# Fitting a nanobody to a PAS domain

How can a binder cover a surface that mixes greasy side chains with exposed backbone and charged groups? Burying nonpolar atoms is generally favorable, but polar groups stripped of water need new hydrogen-bond partners. This site on a PAS domain-containing protein from Desulfovibrionaceae poses both demands across helices, strands and loops.

Target sequence: MAHVQPEILESFKLMWNLYPSPVFLVHKDRDILATNKAAQGLGINAGIKCHSLCENQKVCPGCKANVSLKKNEGVRQLAFSSYSNMFMDGYWIPVDGVDDVYVHFGNDITEYVKPELLEGQK

Starting nanobody: QWQLVESGGGLVQAGGSLRLSCTASGFIRRVFTWGWYRQTAGNEREWVAFIIGPSVTQYADSVKGRFTISRDNAKNTVYLQMNSLKPEDTAVYYCAAISPSRPTEQHWGQGTPVTVSS

Predicted starting complex, target first:
């Protein structure tokens, strides 16, 4: 089971706990290390693999965590989720100075997407 | 407007089984987390089970091994299979739907009463 220093967990909670959408602190092995209040509202807590939340036993389709960690840069990916029927504005952001750990979140922006983009997904 | 409609409650003898259903109608997006709660008179609602995303399930200790939550995404429906029922399971059962776009806001049905006679 992946671990991270307590001060990183504390800093994550300090910065993200009241962010209104789900936020996850995740290890490169896809262990969820911490979640914010919004994620907890969906029942999502530490101790599971992040890909258990999609229909895959492995890395979810379109996951940019490995790209983000390799570059040591935040990565943004706008993507349509056919599972949830939503456009997600997703982010993977390495924790600066902490190996193999990233913050992941996404915002549902479906209401703001042009109708022709929605039609293209049908 | 969308709605949650629960069904399947009733009177059952201890040791028996019931299957509760809850359907979301008019909902444009797939429900991410379904929950079941229950409430006895004069008490706060008690969490019973979640199904989170396609397959992650969680249960209250009092129901583990006896209750099973499942979902049918094509029907936008959640189920609670309740086996080995006890008089302590007597309550009004509520389904809850939680959207990923508003994850701190739960939507509730009207409830379905379950009575387990000893």
């Amino acid at each position: 089971m992946a671990h991270v220093q307590p001060e990183i967990l504390e800093s994550f909670k300090l910065m993200w706990n009241l962010y209104p959408s789900p936020v996850f602190l995740v290890h490169k092995d896809r262990d969820i290390l911490a979640t914010n209040k919004a994620a907890q509202g969906l029942g999502i807590n530490a101790g599971i693999k992040c890909h258990s939340l999609c229909e895959n036993q492995k890395v979810c389709p379109g996951c940019k965590a490995n790209v983000s960690l390799k570059k040591n840069e935040g990565v943004r990916q706008l993507a349509f989720s056919s599972y949830s029927n939503m456009f997600m504005d997703g982010y993977w952001i390495p924790v600066d100075g902490v190996d193999d750990v990233y913050v992941h979140f996404g915002n549902d922006i479906t209401e703001y997407v042009k109708p022709e983009l929605l039609e293209g997904q049908k | 407007q969308w709605q949650l409609v629960e069904s399947g409650g009733g009177l059952v003898q201890a040791g028996g089984s019931l299957r509760l259903s809850c359907t979301a109608s008019g909902f444009i997006r797939r429900v991410f987390t379904w929950g079941w709660y229950r409430q006895t008179a004069g008490n706060e609602r008690e969490w019973v089970a979640f199904i989170i995303g396609p397959s992650v399930t969680q249960y209250a200790d009092s129901v583990k091994g006896r209750f099973t939550i499942s979902r049918d995404n094509a029907k936008n429906t959640v189920y609670l299979q309740m086996n080995s029922l006890k008089p302590e399971d007597t309550a009004v059962y509520y389904c809850a739907a939680i959207s990923p776009s508003r994850p701190t806001e739960q939507h509730w049905g009207q409830g379905t009463p379950v009575t387990v006679s000893s």

All structures here are predicted, and every verdict on binding is computed from them rather than measured. Numbering runs sequentially along each chain, not by an antibody scheme. Binder residues are spelled out, while target residues take three-letter names. CDR1, CDR2 and CDR3 are the nanobody's binding loops.

## Step 1. Positions 29, 53 and 100

The substitutions are arginine 29 to histidine in CDR1, glycine 53 to leucine in CDR2 and proline 100 to leucine in CDR3. The arginine forms a salt bridge with target Asp108 and lies against Met86 and Thr110. The glycine grazes Leu53 and Tyr83, and the proline meets Met86.

The variant ranks far worse than the start, and no reliable pose emerges. Losing the salt bridge may contribute, but the three effects cannot be separated.

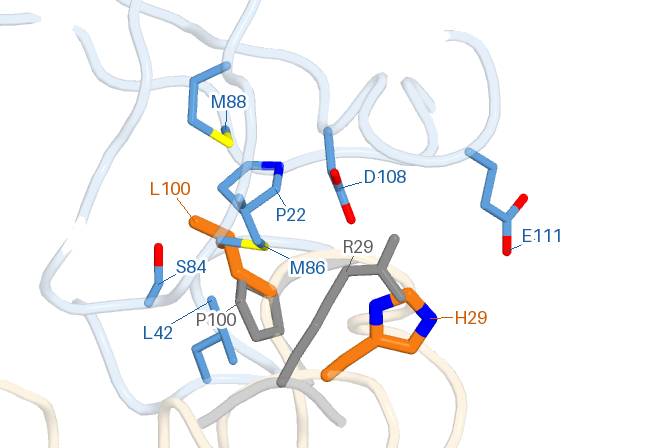
Arginine 29 to histidine and proline 100 to leucine, overlaid on the earlier pose near Met86 and Asp108, with old side chains gray, new ones orange and target residues blue. Here and below, any dashes link polar atoms that lie close in one sampled model; the discussion ignores those that don't recur across predictions.

## Step 2. Positions 29, 56 and 104

This step changes arginine 29 to phenylalanine, valine 56 to tyrosine in CDR2 and threonine 104 to valine in CDR3. The arginine pairs with Asp108, the valine rests on Ser52, and the threonine has no steady partner.

The calculation strongly disfavors the set and cannot place it confidently. Both replacements of arginine 29 so far remove a flexible positive charge, a possible shared cause.

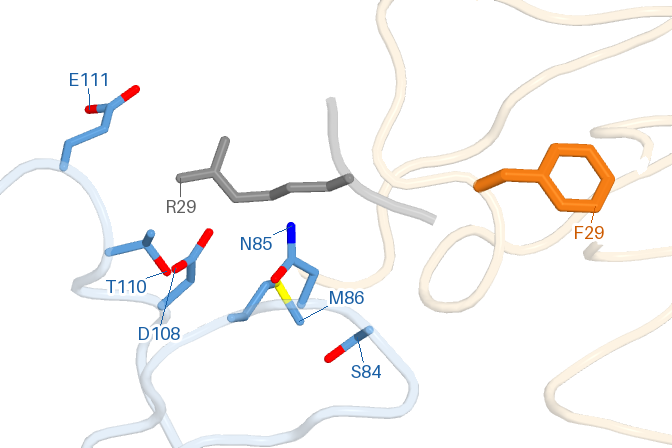
Arginine 29 to phenylalanine, overlaid on the earlier pose near Met86, Asp108 and Thr110.

## Step 3. Positions 54 and 100

Next come proline 54 to glycine in CDR2 and proline 100 to tryptophan. The first proline contacts Leu53, Cys54, Glu55 and Tyr83; the second, only Met86.

The pair is predicted to boost binding and becomes the running best. Tryptophan spreads across Pro22, Phe24, Leu42, Met86 and Met88 and hydrogen-bonds to the Gly106 backbone. Covering this nonpolar patch plausibly outweighs the packing lost at position 54, where glycine only skims the target.

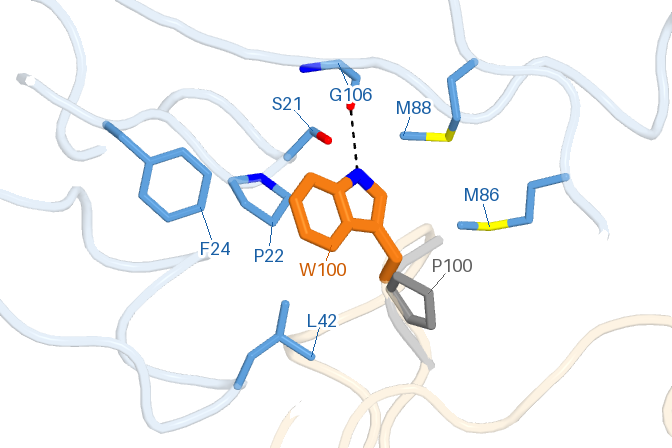
Proline 100 to tryptophan, among Pro22, Phe24, Met86, Met88 and Gly106.

## Step 4. Positions 53, 55 and 56

CDR2 receives glycine 53 to glutamate, serine 55 to phenylalanine and valine 56 to tyrosine. The glycine brushes Leu53, while the serine grazes Ser52 and the valine leans on it.

This design ranks worse. Glutamate meets Tyr83 and hydrogen-bonds to Ser84, phenylalanine covers Leu53 through Glu55 and Tyr83, and tyrosine reaches Ile48, Ser52 and Leu53. The added contacts do not explain the decline; partly burying a charge or losing glycine's flexibility might.

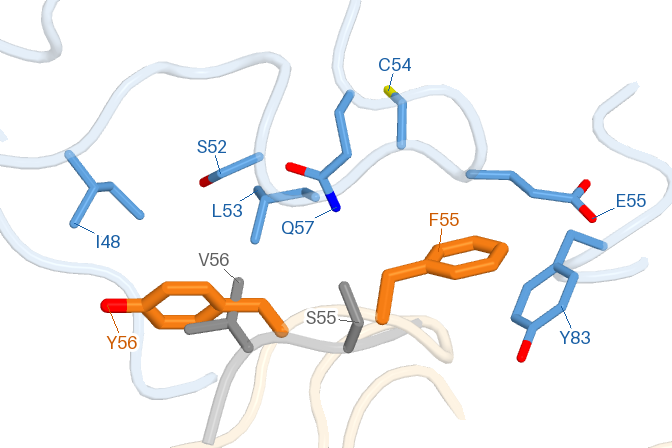
Serine 55 to phenylalanine and valine 56 to tyrosine, near Ile48, Ser52, Leu53 and Tyr83.

## Step 5. Positions 33 and 52

The changes are threonine 33 to glutamine in CDR1 and isoleucine 52 to glutamine in CDR2. Threonine sits against Leu42 and hydrogen-bonds to its backbone, while isoleucine covers Gly43 and Ile44.

Predicted binding diminishes sharply, leaving no dependable pose. Long, polar glutamines probably cannot reproduce the close fit against this target loop, though either substitution could be responsible.

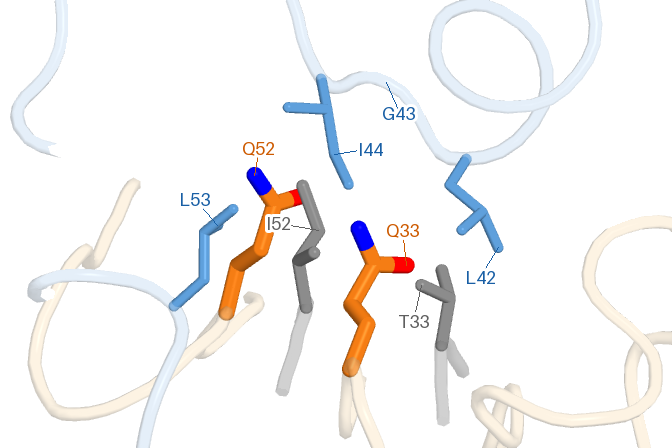
Threonine 33 and isoleucine 52 each changed to glutamine, beside Leu42, Gly43 and Ile44.

## Step 6. Positions 53 and 55

Glycine 53 to aspartate accompanies serine 55 to threonine. The old residues lightly touch Leu53 and Ser52, respectively.

The calculation disfavors the pair. Aspartate contacts and hydrogen-bonds to Tyr83, while threonine still only grazes Ser52. As in step 4, an acid at position 53 may cost more in lost hydration or backbone freedom than its hydrogen bond repays.

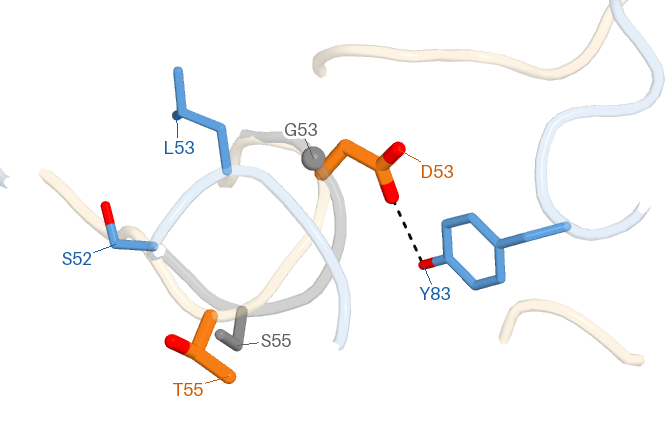
Glycine 53 to aspartate and serine 55 to threonine, with Ser52, Leu53 and Tyr83.

## Step 7. Positions 32 and 102

This step takes phenylalanine 32 to methionine in CDR1 and arginine 102 to leucine in CDR3. The phenylalanine rests on Leu42; the arginine makes no lasting contact.

The result ranks worse. Methionine keeps Leu42 and leucine finds Pro20 and Asn107, but tryptophan 100 loses Met86, and proline 103 leaves Ala38 and Leu42. The new contacts may draw CDR3 out of a better position.

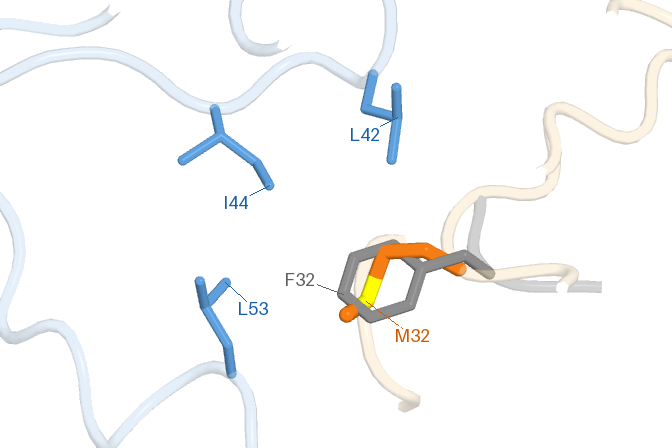
Phenylalanine 32 to methionine, near Leu42, Ile44 and Leu53.

## Step 8. Positions 54 and 98

Here the substitutions are glycine 54 to asparagine and, in CDR3, isoleucine 98 to leucine. Glycine skims Leu53 and Glu55, and isoleucine presses on Leu42.

The ranking is essentially unchanged, so the step 3 design remains the running best. Asparagine hydrogen-bonds to the Tyr83 backbone, whereas leucine only brushes Gly41 and Leu42. A small gain and a small loss may cancel.

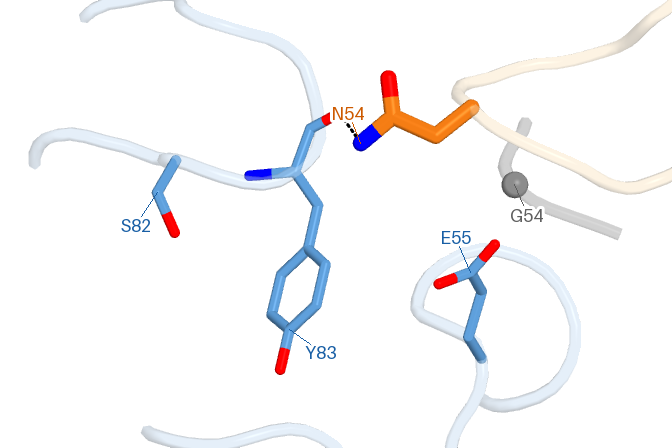
Glycine 54 to asparagine, near Glu55, Ser82 and Tyr83.

## Step 9. Positions 30, 32 and 104

Arginine 30 to glycine in CDR1 comes with phenylalanine 32 to isoleucine and threonine 104 to glycine. The arginine lies along Tyr83 and Ser84, hydrogen-bonding to the Tyr83 backbone. The phenylalanine contacts Leu42, and the threonine lacks a stable partner.

The calculation favors this design, and all three substitutions carry forward. Glycines 30 and 104 form backbone-to-backbone hydrogen bonds with Ser84 and Gly41, respectively, while isoleucine lightly touches Leu42, Ser84 and Met86. Removing side chains probably lets the main chains approach each other.

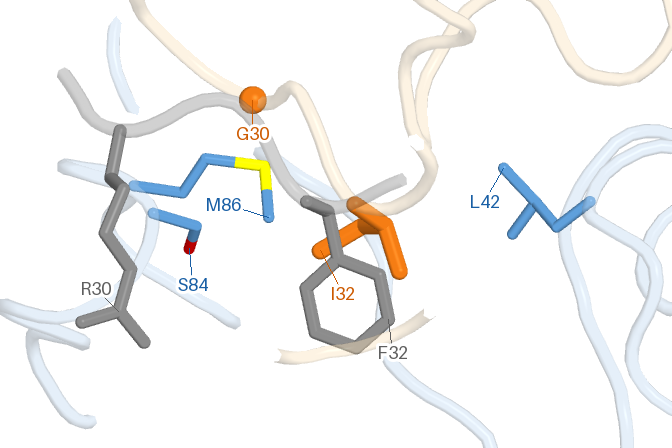
Arginine 30 to glycine and phenylalanine 32 to isoleucine near Leu42, Ser84 and Met86, with the old binder overlaid on the new pose.

## Step 10. Positions 29 and 103

The substitutions are arginine 29 to aspartate and proline 103 to threonine in CDR3. The arginine now lies against Asn85 and Thr110, and the proline against Ala38 in a target helix.

The variant ranks far worse. Aspartate hydrogen-bonds to Asn85, but threonine holds no steady contact, and the bonds from serine 101 to Asp108 and glycine 104 to Gly41 disappear. Proline's rigidity may organize CDR3, and an acid near Asp108 may be repelled.

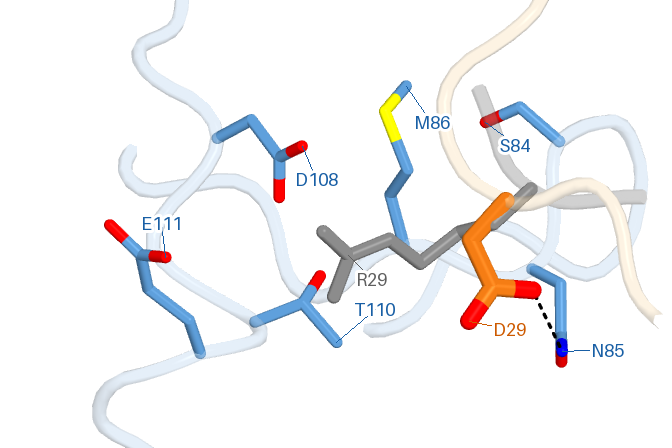
Arginine 29 to aspartate, near Asn85, Asp108 and Thr110.

## Step 11. Positions 30 and 32

CDR1 receives glycine 30 to serine and isoleucine 32 to tryptophan. The glycine bonds to the Ser84 backbone, and the isoleucine grazes Leu42, Ser84 and Met86.

Together they are predicted to diminish binding greatly. Tryptophan contacts Leu42, Ile44, Tyr83, Ser84 and Met86, but serine lacks the Ser84 bond, and phenylalanine 50 and glutamine 58 both lose Gly43. The bulky ring may wedge the surfaces apart.

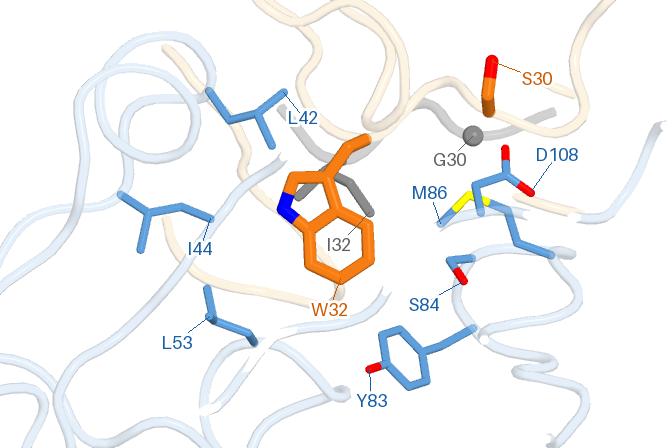
Glycine 30 to serine and isoleucine 32 to tryptophan, near Leu42, Tyr83, Ser84 and Met86.

## Step 12. Positions 100 and 101

In CDR3, tryptophan 100 to phenylalanine joins serine 101 to asparagine. Tryptophan covers Pro22, Phe24, Met86, Met88 and Gly106, bonding to the Gly106 backbone; serine hydrogen-bonds to Asp108.

This pair ranks better and becomes the running best. Phenylalanine settles against Ser21, Pro22, Met86, Met88 and Asp108, asparagine keeps the Asp108 bond, and proline 103 regains Leu42. The loop may seat better with the smaller ring, although asparagine could share the credit.

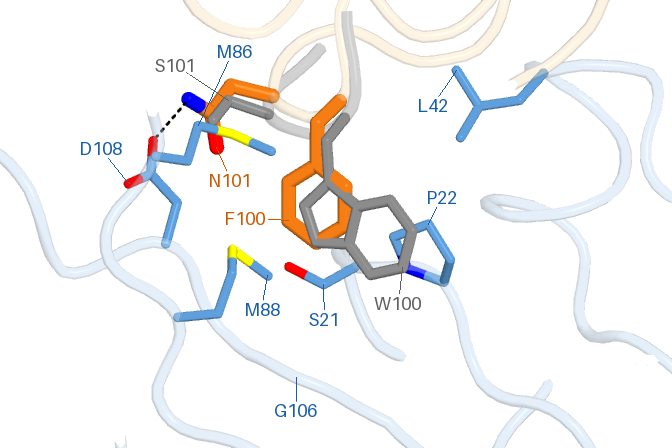
Tryptophan 100 to phenylalanine and serine 101 to asparagine, near Pro22, Met86, Met88 and Asp108.

## Step 13. Positions 27 and 30

The CDR1 changes are phenylalanine 27 to isoleucine and glycine 30 to tyrosine. Phenylalanine rests on Asn85, beside the glycine's backbone bond to Ser84.

The design is heavily disfavored by the calculation. Tyrosine reaches Met86 but gives up that bond, isoleucine finds no steady partner, and arginine 29 loses Asn85 and Thr110. Together with step 11, this suggests that the close approach leaves little room for a side chain at position 30.

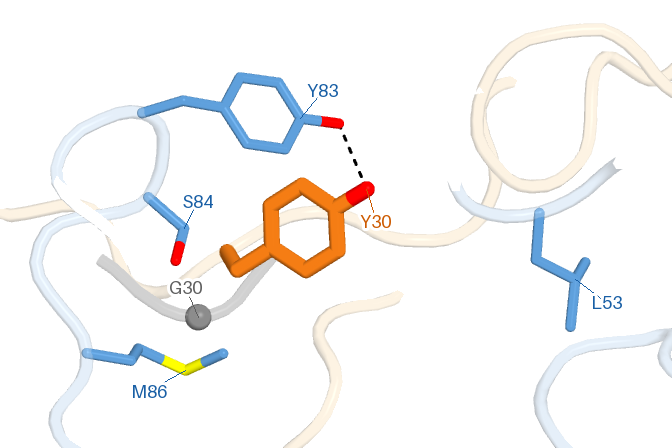
Glycine 30 to tyrosine, near Tyr83, Ser84 and Met86.

## Step 14. Positions 58 and 98

This step changes glutamine 58 to arginine in CDR2 and isoleucine 98 to aspartate. Glutamine hydrogen-bonds to the Gly43 backbone, and isoleucine contacts Leu42.

Predicted binding falls steeply. Arginine merely brushes Gly43 and Asn45, aspartate skims Gly41 and Leu42, and phenylalanine 50 loses Gly43. Charged groups probably suit this uncharged stretch poorly.

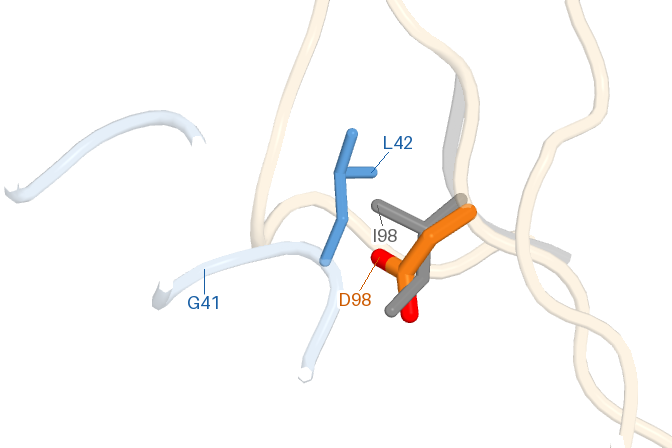
Isoleucine 98 to aspartate, beside Gly41 and Leu42.

## Step 15. Positions 28, 100 and 101

Isoleucine 28 to threonine in CDR1 accompanies phenylalanine 100 to tryptophan and asparagine 101 to arginine. The isoleucine's backbone bonds to Asn85, phenylalanine occupies the nonpolar patch, and asparagine bonds to Asp108.

The combination ranks worse. Tryptophan recovers its Gly106 bond, and arginine bonds to the Asp108 backbone and forms a salt bridge with Glu111. However, position 28 loses its Asn85 bond and arginine 29 slips off that residue, so a loosened CDR1 may outweigh the gains.

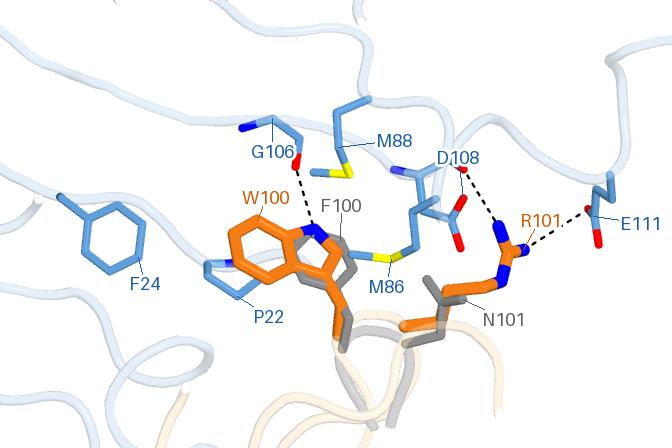
Phenylalanine 100 to tryptophan and asparagine 101 to arginine, near Met86, Gly106, Asp108 and Glu111.

## Step 16. Positions 56 and 100

The substitutions are valine 56 to methionine and phenylalanine 100 to isoleucine. Valine contacts Ile48, Ser52 and Leu53, while phenylalanine spans Ser21, Pro22, Met86, Met88 and Asp108.

The pair is predicted to diminish binding. Methionine keeps valine's partners, but isoleucine reaches only Pro22 and Met86. A short branched chain likely covers the patch less well than an aromatic ring.

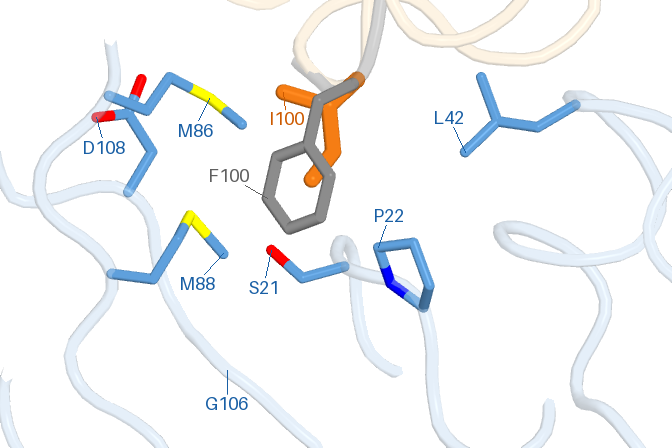
Phenylalanine 100 to isoleucine, near Pro22, Met86 and Met88.

## What this target wants

The step 12 design is the overall best and ranks far better than the start. It carries glycine at positions 30, 54 and 104, isoleucine at 32, phenylalanine at 100 and asparagine at 101.

Final sequence: QWQLVESGGGLVQAGGSLRLSCTASGFIRGVITWGWYRQTAGNEREWVAFIIGGSVTQYADSVKGRFTISRDNAKNTVYLQMNSLKPEDTAVYYCAAISFNRPGEQHWGQGTPVTVSS

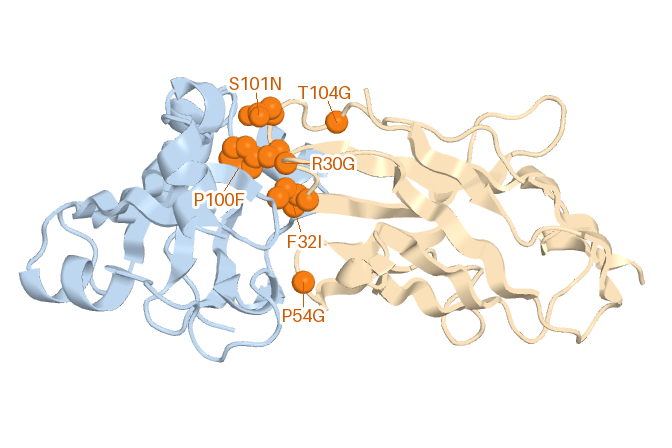
The final complex, with the target pale blue, the binder pale orange and side chains that differ from the start as orange spheres.

The predictions favor an aromatic ring at binder position 100, over target Pro22, Met86 and Met88, with a neutral hydrogen-bond donor at 101 for Asp108. They also favor glycines at 30, 53 and 104, where the binder's backbone makes the hydrogen bonds; position 54 appears to accept glycine or asparagine.

Around Leu42 and Gly43, the preferred design keeps threonine 33 and glutamine 58 for bonds to the target backbone, and phenylalanine 50, isoleucines 32, 52 and 98 and proline 103 for nonpolar packing. Valine 56 covers Ile48 and Leu53, while phenylalanine 27 and arginine 29 hold CDR1 against Asn85.

Because the substitutions come in groups, each preference is an inference. With that caution, the predictions argue against replacing arginine 29, placing acids at 53 or 98, crowding 30 and 32, or gaining new contacts at the expense of CDR1's backbone hydrogen bonds.